# Nanobody variants against a GTPase from Oxalicibacterium faecigallinarum

The target is a GTPase from Oxalicibacterium faecigallinarum, and the sequence used may represent only one of its domains. The site consists of a helical stretch near the N-terminus, nearby loops and a strand at the C-terminus. The binder was a 118-residue nanobody (VHH). All structures and binding effects described here were computed with a model, not measured.

Target sequence: MIPTTLVTGSSSFHRDTAILSQLDPALHTAIILEGLSDGRDVFPSPDVSRIQLHRIAAGCMCCTGNLVMRVTLNRLLRSKPDRLFISVANDLHLAQLRDVLMAPPYDQYLNLTDDLRLP

Starting nanobody: QVQLVESGGGLVQAGGSLRLSCAASGSISGISLMGWYRQAPGKQRDFLAVINRYGLKLYADSVKGRFTISRDNAKNTAYLQMNSLKVEDTAVYYCAAAIITGSYHEYWGQGTQVTVSS

A model of the two together, with the target as the first chain:
Amino acid sequence: MIPTTLVTGSSSFHRDTAILSQLDPALHTAIILEGLSDGRDVFPSPDVSRIQLHRIAAGCMCCTGNLVMRVTLNRLLRSKPDRLFISVANDLHLAQLRDVLMAPPYDQYLNLTDDLRLP
Amino acid sequence: QVQLVESGGGLVQAGGSLRLSCAASGSISGISLMGWYRQAPGKQRDFLAVINRYGLKLYADSVKGRFTISRDNAKNTAYLQMNSLKVEDTAVYYCAAAIITGSYHEYWGQGTQVTVSS
């Protein structure tokens, strides 16, 4: 089962930094980022690390039956990552997101860890 | 509590090099990330480089190839080697450290001035 950590609060830059603090270059890590890039590239290119990065538009993690999130999860699970981080721009729908991650089929693949909650 | 002390700043001619040091003290066992930022007069504080406890390094595009971050875990010290310095690198350089133990906590040094003359 893939350890999966939700990262919430603060700014996108601080959430990205918190994820970076946890990255082990020996592991294949998938990262889902909610929201538009602010023009700063914080994560290394695939050539220098085992990072698989996915961006989802703000609010799309929980909209329309979570379709965009489910498609993204299905794609990243095919690569069989060792670790998953999900950066959540807005925690208004955090409970819905947890329900998706803890329900079939994802409950067979994902093990939710304690959140990284940024002030 | 973590205290961060920067050193190694100063005046250098364009094209020259400097090495900045950031010594960490206090409750340092929880530090998972150390990084360098800079702030020029009238500008926002900019990210430069970060290193995590596993040795993963990231750089801002503006300094890739010129700056190198490293960490000496025995001395609890991070370094920023700055080569091919330009006048636009003139700024106050800040060290930062992050502790992540279920919550994010960050600590900042006092800053060290780097001035690059033409």

Numbering is sequential along each chain and follows no antibody scheme. In the starting model, the binder's Leu33 in CDR1 rested on Thr17, Leu20 and Ser21 of the target helix. CDR2 covered the end of that helix and the loops, while CDR3 reached the target's Ala18 and Leu118. Each variant made one replacement in the best design so far.

## Asn52 to Ile

After Asn52 to Ile in CDR2, the binder was predicted to bind more loosely than the starting design. Asn52 had hydrogen bonded to the backbone of the target's Leu20 and Leu23 and touched Ser21. The variant could not be placed confidently on the target. Isoleucine has no polar side-chain group, so it probably left those backbone atoms without a partner.

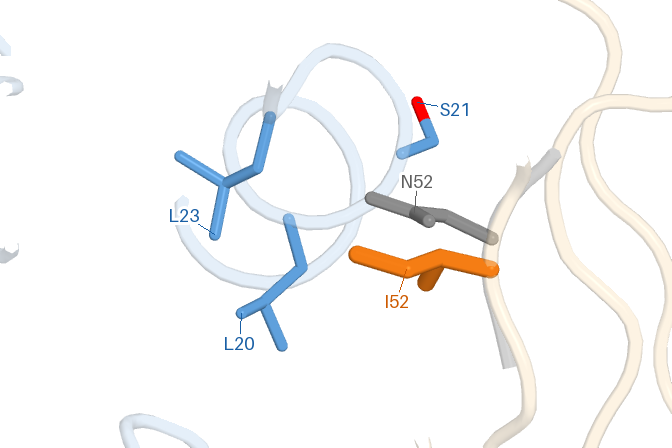
Asn52 to Ile near the target's Leu20, Ser21 and Leu23, with the old side chain in gray, the new one in orange and target residues in blue. Dashes in these pictures mark polar contacts in a single prediction; some don't hold up in repeat predictions, and the text doesn't count them.

## Asn52 to Leu

Given Asn52 to Leu, the variant was expected to fall short of the starting design, and its binding position was again uncertain. Leucine is close to asparagine in shape but lacks the amide. Both results suggested that this position needed hydrogen bonds to the target backbone, and that filling the space was not enough.

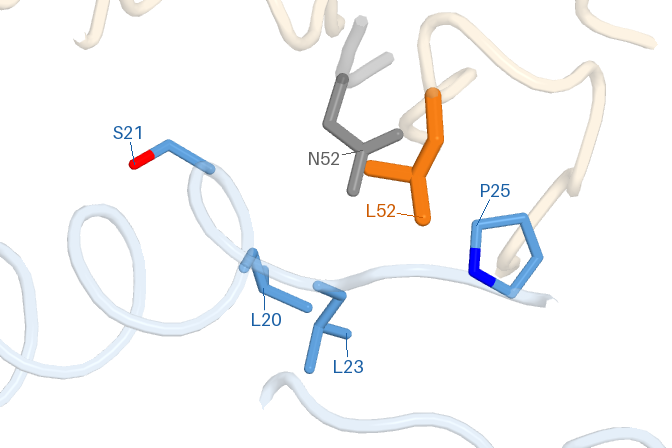
Asn52 to Leu beside the target's Leu20, Ser21, Leu23 and Pro25.

## Tyr104 to Met

For Tyr104 to Met in CDR3, predicted affinity was similar to that of the starting design. The tyrosine had leaned on the target's Leu118, whereas methionine lay against His14 and Thr17 on the helix. One packing contact seemed to substitute for another, and Tyr104 stayed.

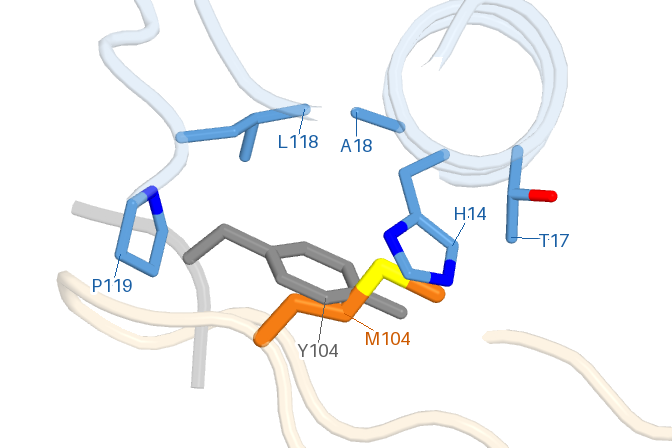
Tyr104 to Met with the target's His14, Thr17, Ala18, Leu118 and Pro119.

## Tyr54 to Phe

After Tyr54 to Phe in CDR2, the binder was predicted to bind about as before. Tyr54 had covered the target's Leu23, Asp24 and Pro25. Phenylalanine sat over Gln22, Leu23 and Asp24, and the binder's Leu56 picked up the target's Pro44. The hydroxyl appeared dispensable, but removing it brought no advantage, so tyrosine was kept.

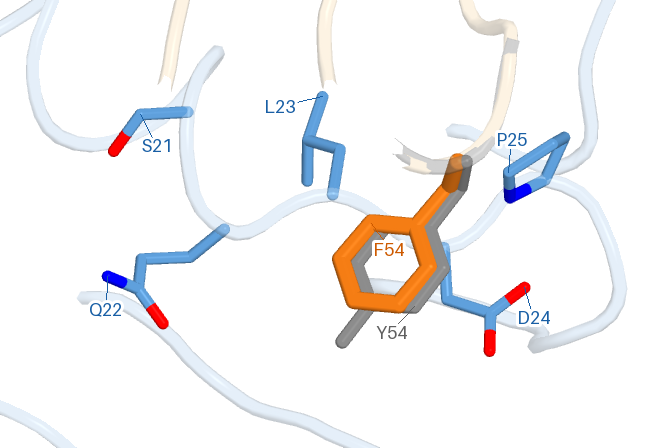
Tyr54 to Phe alongside target residues Ser21 through Pro25.

## Tyr104 to Phe

With Tyr104 to Phe, the variant was expected to roughly equal the starting design, which remained in place. The ring kept its contact with the target's Leu118 and also touched Thr17. As with methionine, nonpolar contact with the helix seemed to add little.

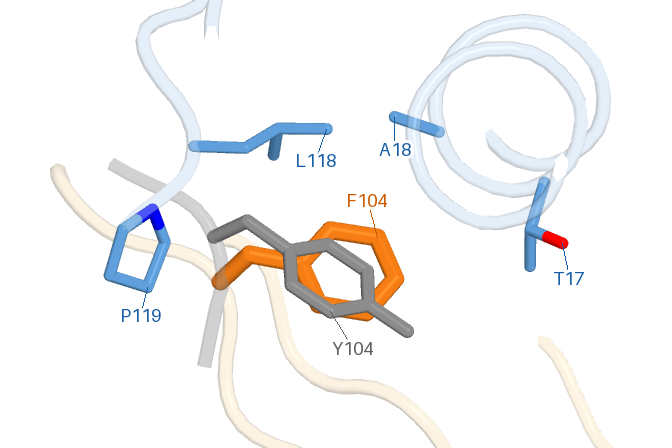
Tyr104 to Phe near the target's Thr17, Ala18, Leu118 and Pro119.

## Arg53 to Lys

Predicted affinity was about the same for Arg53 to Lys in CDR2. Arginine had only grazed the target's Ser21, and lysine found no lasting contact. Exchanging one positive side chain for another at the edge of the interface apparently mattered little, and Arg53 stayed.

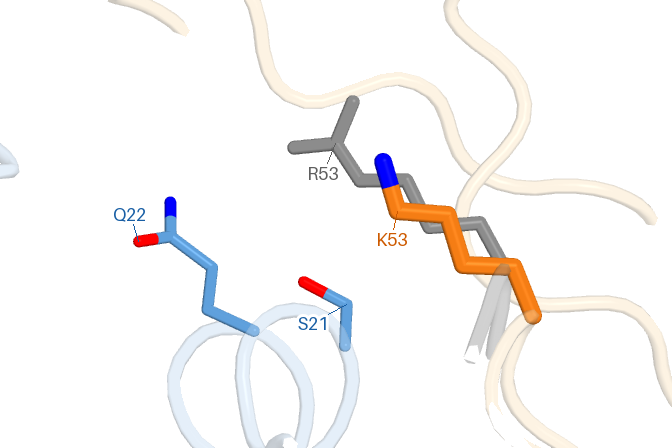
Arg53 to Lys near the target's Ser21 and Gln22.

## Tyr104 to Arg

After Tyr104 to Arg, the binder was predicted to bind far more tightly. Where tyrosine had rested on the target's Leu118, arginine lay against His14 and hydrogen bonded to Thr17. The binder's Gly102 also gained a backbone-to-backbone hydrogen bond with the target's Arg117, although the binder's Leu58 lost touch with Leu20 and Pro44.

Methionine had reached the same helix residues without benefit. The gain therefore probably came from arginine's ability to donate hydrogen bonds at the end of a long chain, together with the new backbone pairing. This variant became the best design so far, and Arg104 was carried forward.

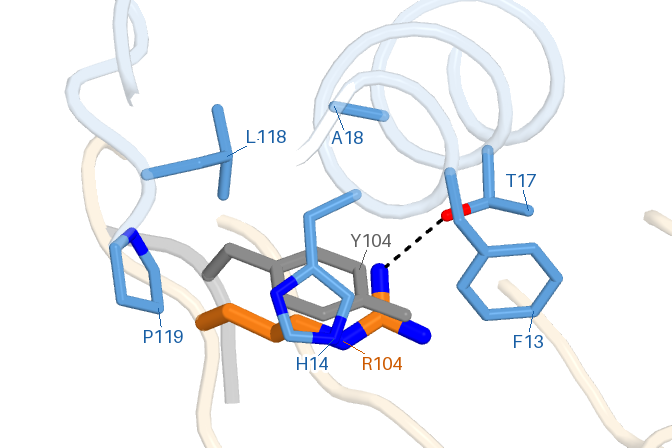
Tyr104 to Arg among the target's Phe13, His14, Thr17, Ala18, Leu118 and Pro119.

## Leu58 to Thr

Given Leu58 to Thr in CDR2, the variant was expected to bind about as well as the best design so far. Threonine preserved leucine's contact with the target's Val42 and added a hydrogen bond to its backbone. Elsewhere, the binder's Asn52 touched Ser21 and its Arg104 bonded to the backbone of His14. The new bonds may only have offset the smaller nonpolar surface, and the replacement was not kept.

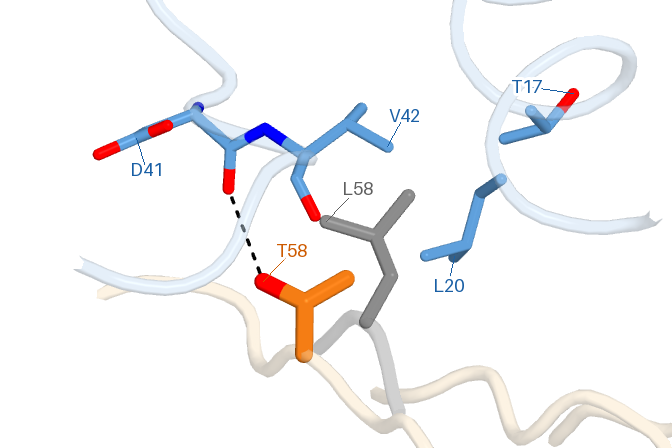
Leu58 to Thr with the target's Thr17, Leu20, Asp41 and Val42.

## Leu56 to Gln

For Leu56 to Gln in CDR2, predicted affinity was much lower than for the best design so far. Both side chains touched the target's Leu23 and Pro25, but in the variant the binder's Asn52 lost its hydrogen bond to the Leu23 backbone. A polar amide probably suited this nonpolar patch poorly and may have disturbed the neighboring bond.

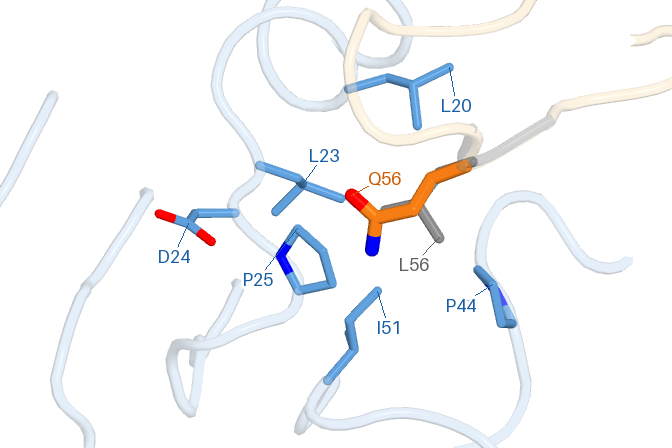
Leu56 to Gln near the target's Leu20, Leu23, Asp24, Pro25, Pro44 and Ile51.

## Leu56 to Tyr

After Leu56 to Tyr, the binder was predicted to bind far more loosely. Tyrosine retained the contacts with the target's Leu23 and Pro25 and extended to Pro44 and Ile51, while the binder's Arg104 came away from His14. These contacts did not readily explain so large a drop. Taken with glutamine, the result suggested a preference for a compact, fully nonpolar side chain.

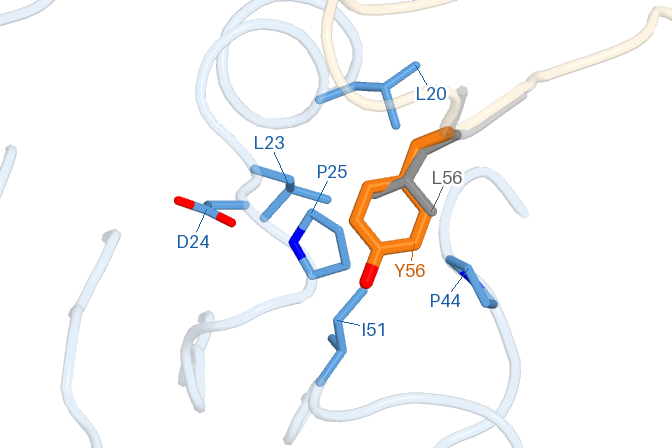
Leu56 to Tyr near the target's Leu20, Leu23, Asp24, Pro25, Pro44 and Ile51.

## Tyr54 to Val

With Tyr54 to Val, the variant was expected to fall well short of the best design so far. Tyrosine had spanned the target's Leu23, Asp24 and Pro25, but valine reached only Pro25. The backbone bond between the binder's Gly102 and the target's Arg117 also disappeared. Valine was probably too small to cover the loop as an aromatic ring had.

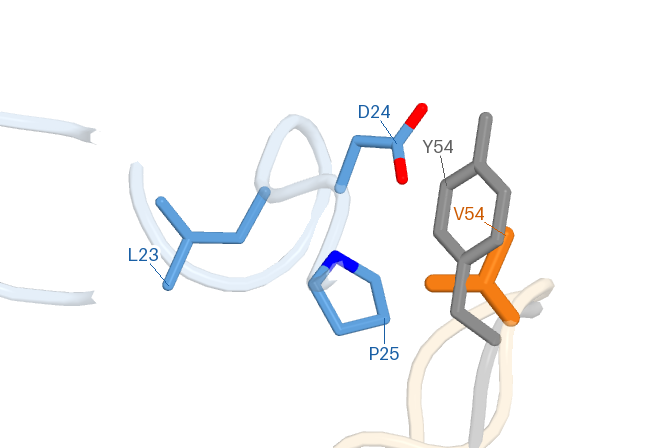
Tyr54 to Val beside the target's Leu23, Asp24 and Pro25.

## Leu33 to Gly

Predicted affinity was much lower for Leu33 to Gly in CDR1. Leucine had sat against Thr17, Leu20 and Ser21 on one face of the target helix, and without it the model found no reliable binding arrangement. Glycine removes the side chain and makes the backbone more flexible, so the variant probably lost a central hydrophobic anchor.

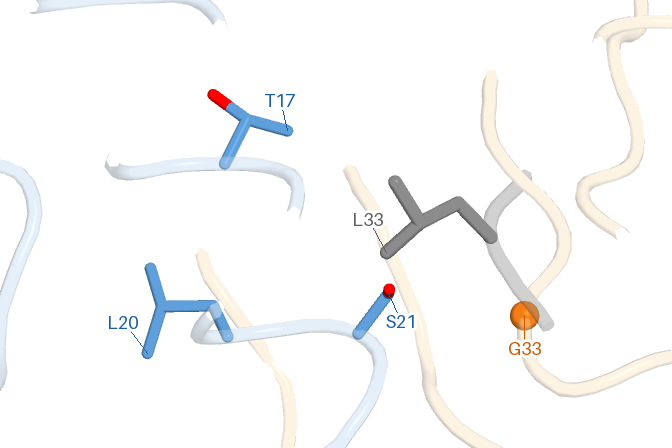
Leu33 to Gly facing the target's Thr17, Leu20 and Ser21.

## Leu58 to Met

After Leu58 to Met, the binder was predicted to bind more tightly than the best design so far. Leucine had been touching only the target's Val42, whereas methionine reached Asp16, Leu20, Val42 and Phe43. The binder's framework also engaged further, with Tyr37 meeting the target's Phe13 and Phe47 meeting Arg40. The binder's Tyr59 formed a backbone-to-backbone hydrogen bond with the target's Asp41.

A longer, flexible, nonpolar side chain probably filled the space between helix and loop better than leucine or threonine. Met58 was carried forward with Arg104.

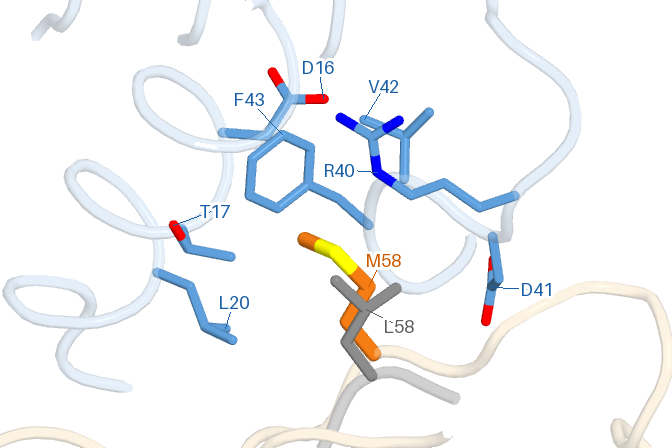
Leu58 to Met among the target's Asp16, Thr17, Leu20 and Arg40 through Phe43.

## Tyr54 to Leu

Given Tyr54 to Leu, the variant was expected to fall far below the best design so far. Of the loop residues under the tyrosine, leucine touched only the target's Asp24, and the nanobody shifted on the target. The binder's Phe47 lost Arg40, Met58 lost Asp16, and Tyr59 lost its bond with Asp41. Hydrophobicity alone seemed unable to replace a flat ring, which may have helped set the binder's orientation.

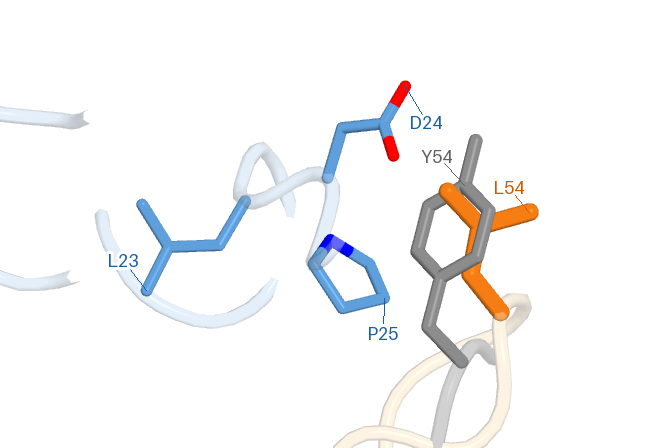
Tyr54 to Leu beside the target's Leu23, Asp24 and Pro25.

## Ile28 to Thr

For Ile28 to Thr in CDR1, predicted affinity was similar to that of the best design so far. Neither side chain contacted the target consistently, which probably explained the indifference. Ile28 was retained.

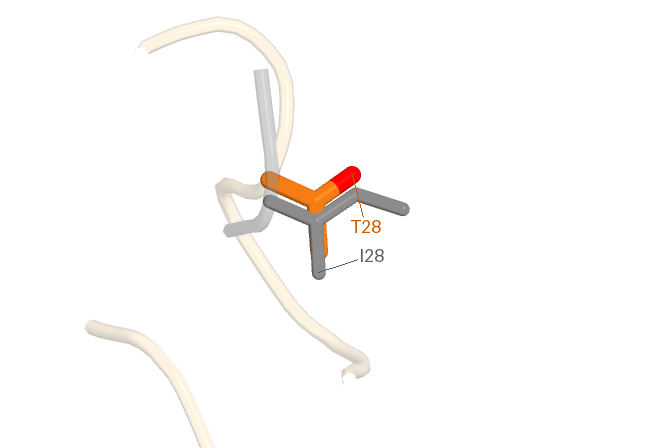
Ile28 to Thr, with no target residue close enough to be drawn.

## Ile100 to Gln

After Ile100 to Gln in CDR3, the binder was predicted to bind more loosely. Isoleucine had rested on the target's Ala18, while glutamine made no stable contact. The binder's Arg104 also exchanged its hydrogen bond with Thr17 for one to the backbone of the target's Pro119. The small nonpolar contact may have helped hold CDR3 against the helix.

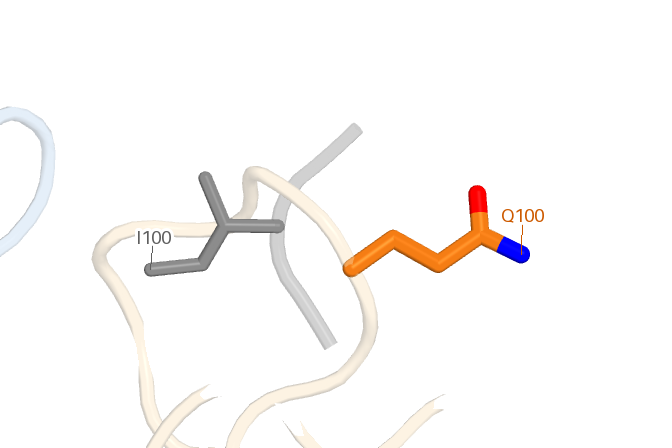
Ile100 to Gln, with the old binder laid onto the new pose and no target residue close enough to be drawn.

## Tyr54 to Lys

With Tyr54 to Lys, the variant was expected to fall short of the best design so far. Lysine touched the target's Asp24 and formed a salt bridge with it, but gave up tyrosine's contacts with Leu23 and Pro25. The nanobody shifted, its Tyr37 and Phe47 both leaving the target's Phe13 and Phe47 also leaving Arg40. The charge pair apparently could not make up for the missing ring.

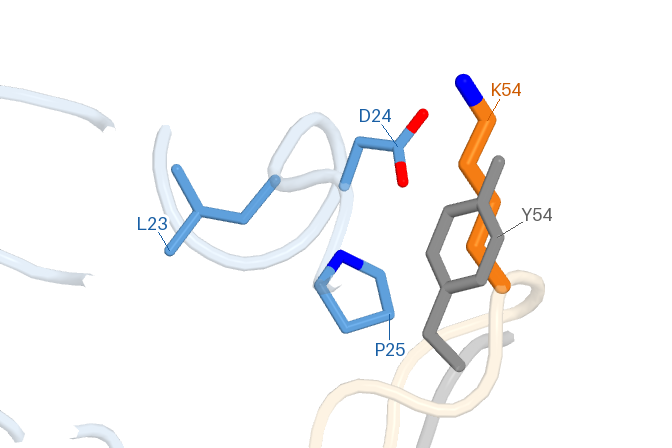
Tyr54 to Lys beside the target's Leu23, Asp24 and Pro25.

## The final design

The best design overall combined Tyr104 to Arg with Leu58 to Met. It was predicted to bind far more tightly than the starting nanobody, and its interface was modelled with confidence.

Final sequence: QVQLVESGGGLVQAGGSLRLSCAASGSISGISLMGWYRQAPGKQRDFLAVINRYGLKMYADSVKGRFTISRDNAKNTAYLQMNSLKVEDTAVYYCAAAIITGSRHEYWGQGTQVTVSS

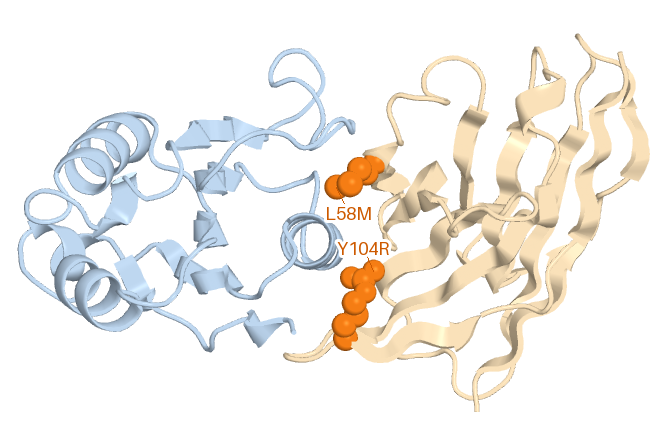
The final complex, with the target in pale blue, the binder in pale orange and the side chains that differ from the start as orange spheres.

## What this target wants from a binder

Along the target helix, the predictions favored nonpolar side chains at binder positions 33 and 100, with leucine on Thr17, Leu20 and Ser21 and isoleucine on Ala18. At position 104 they favored arginine, which bonded to Thr17 and was accompanied by backbone pairing between the binder's Gly102 and the target's Arg117.

Around the target's Leu23 and Pro25, they favored asparagine at binder position 52 for backbone hydrogen bonds, an aromatic ring at 54 and a compact hydrophobe such as leucine at 56. At 58, methionine did best, bridging the helix and the target's Val42 and Phe43. The binder's Tyr37, Phe47, Tyr59, Asp61 and Lys64 extended the modelled interface over the target's Phe13 and Gly39 to Asp41, including a salt bridge from Lys64 to Asp41, but none was varied.

The predictions argued against aliphatic replacements at 52, loss of the ring at 54, polar or bulky residues at 56, glycine at 33 and glutamine at 100. The replacements tried at 28 and 53 made little difference. An added contact or salt bridge did not by itself improve predicted binding, and several weaker variants lost interactions elsewhere in the interface.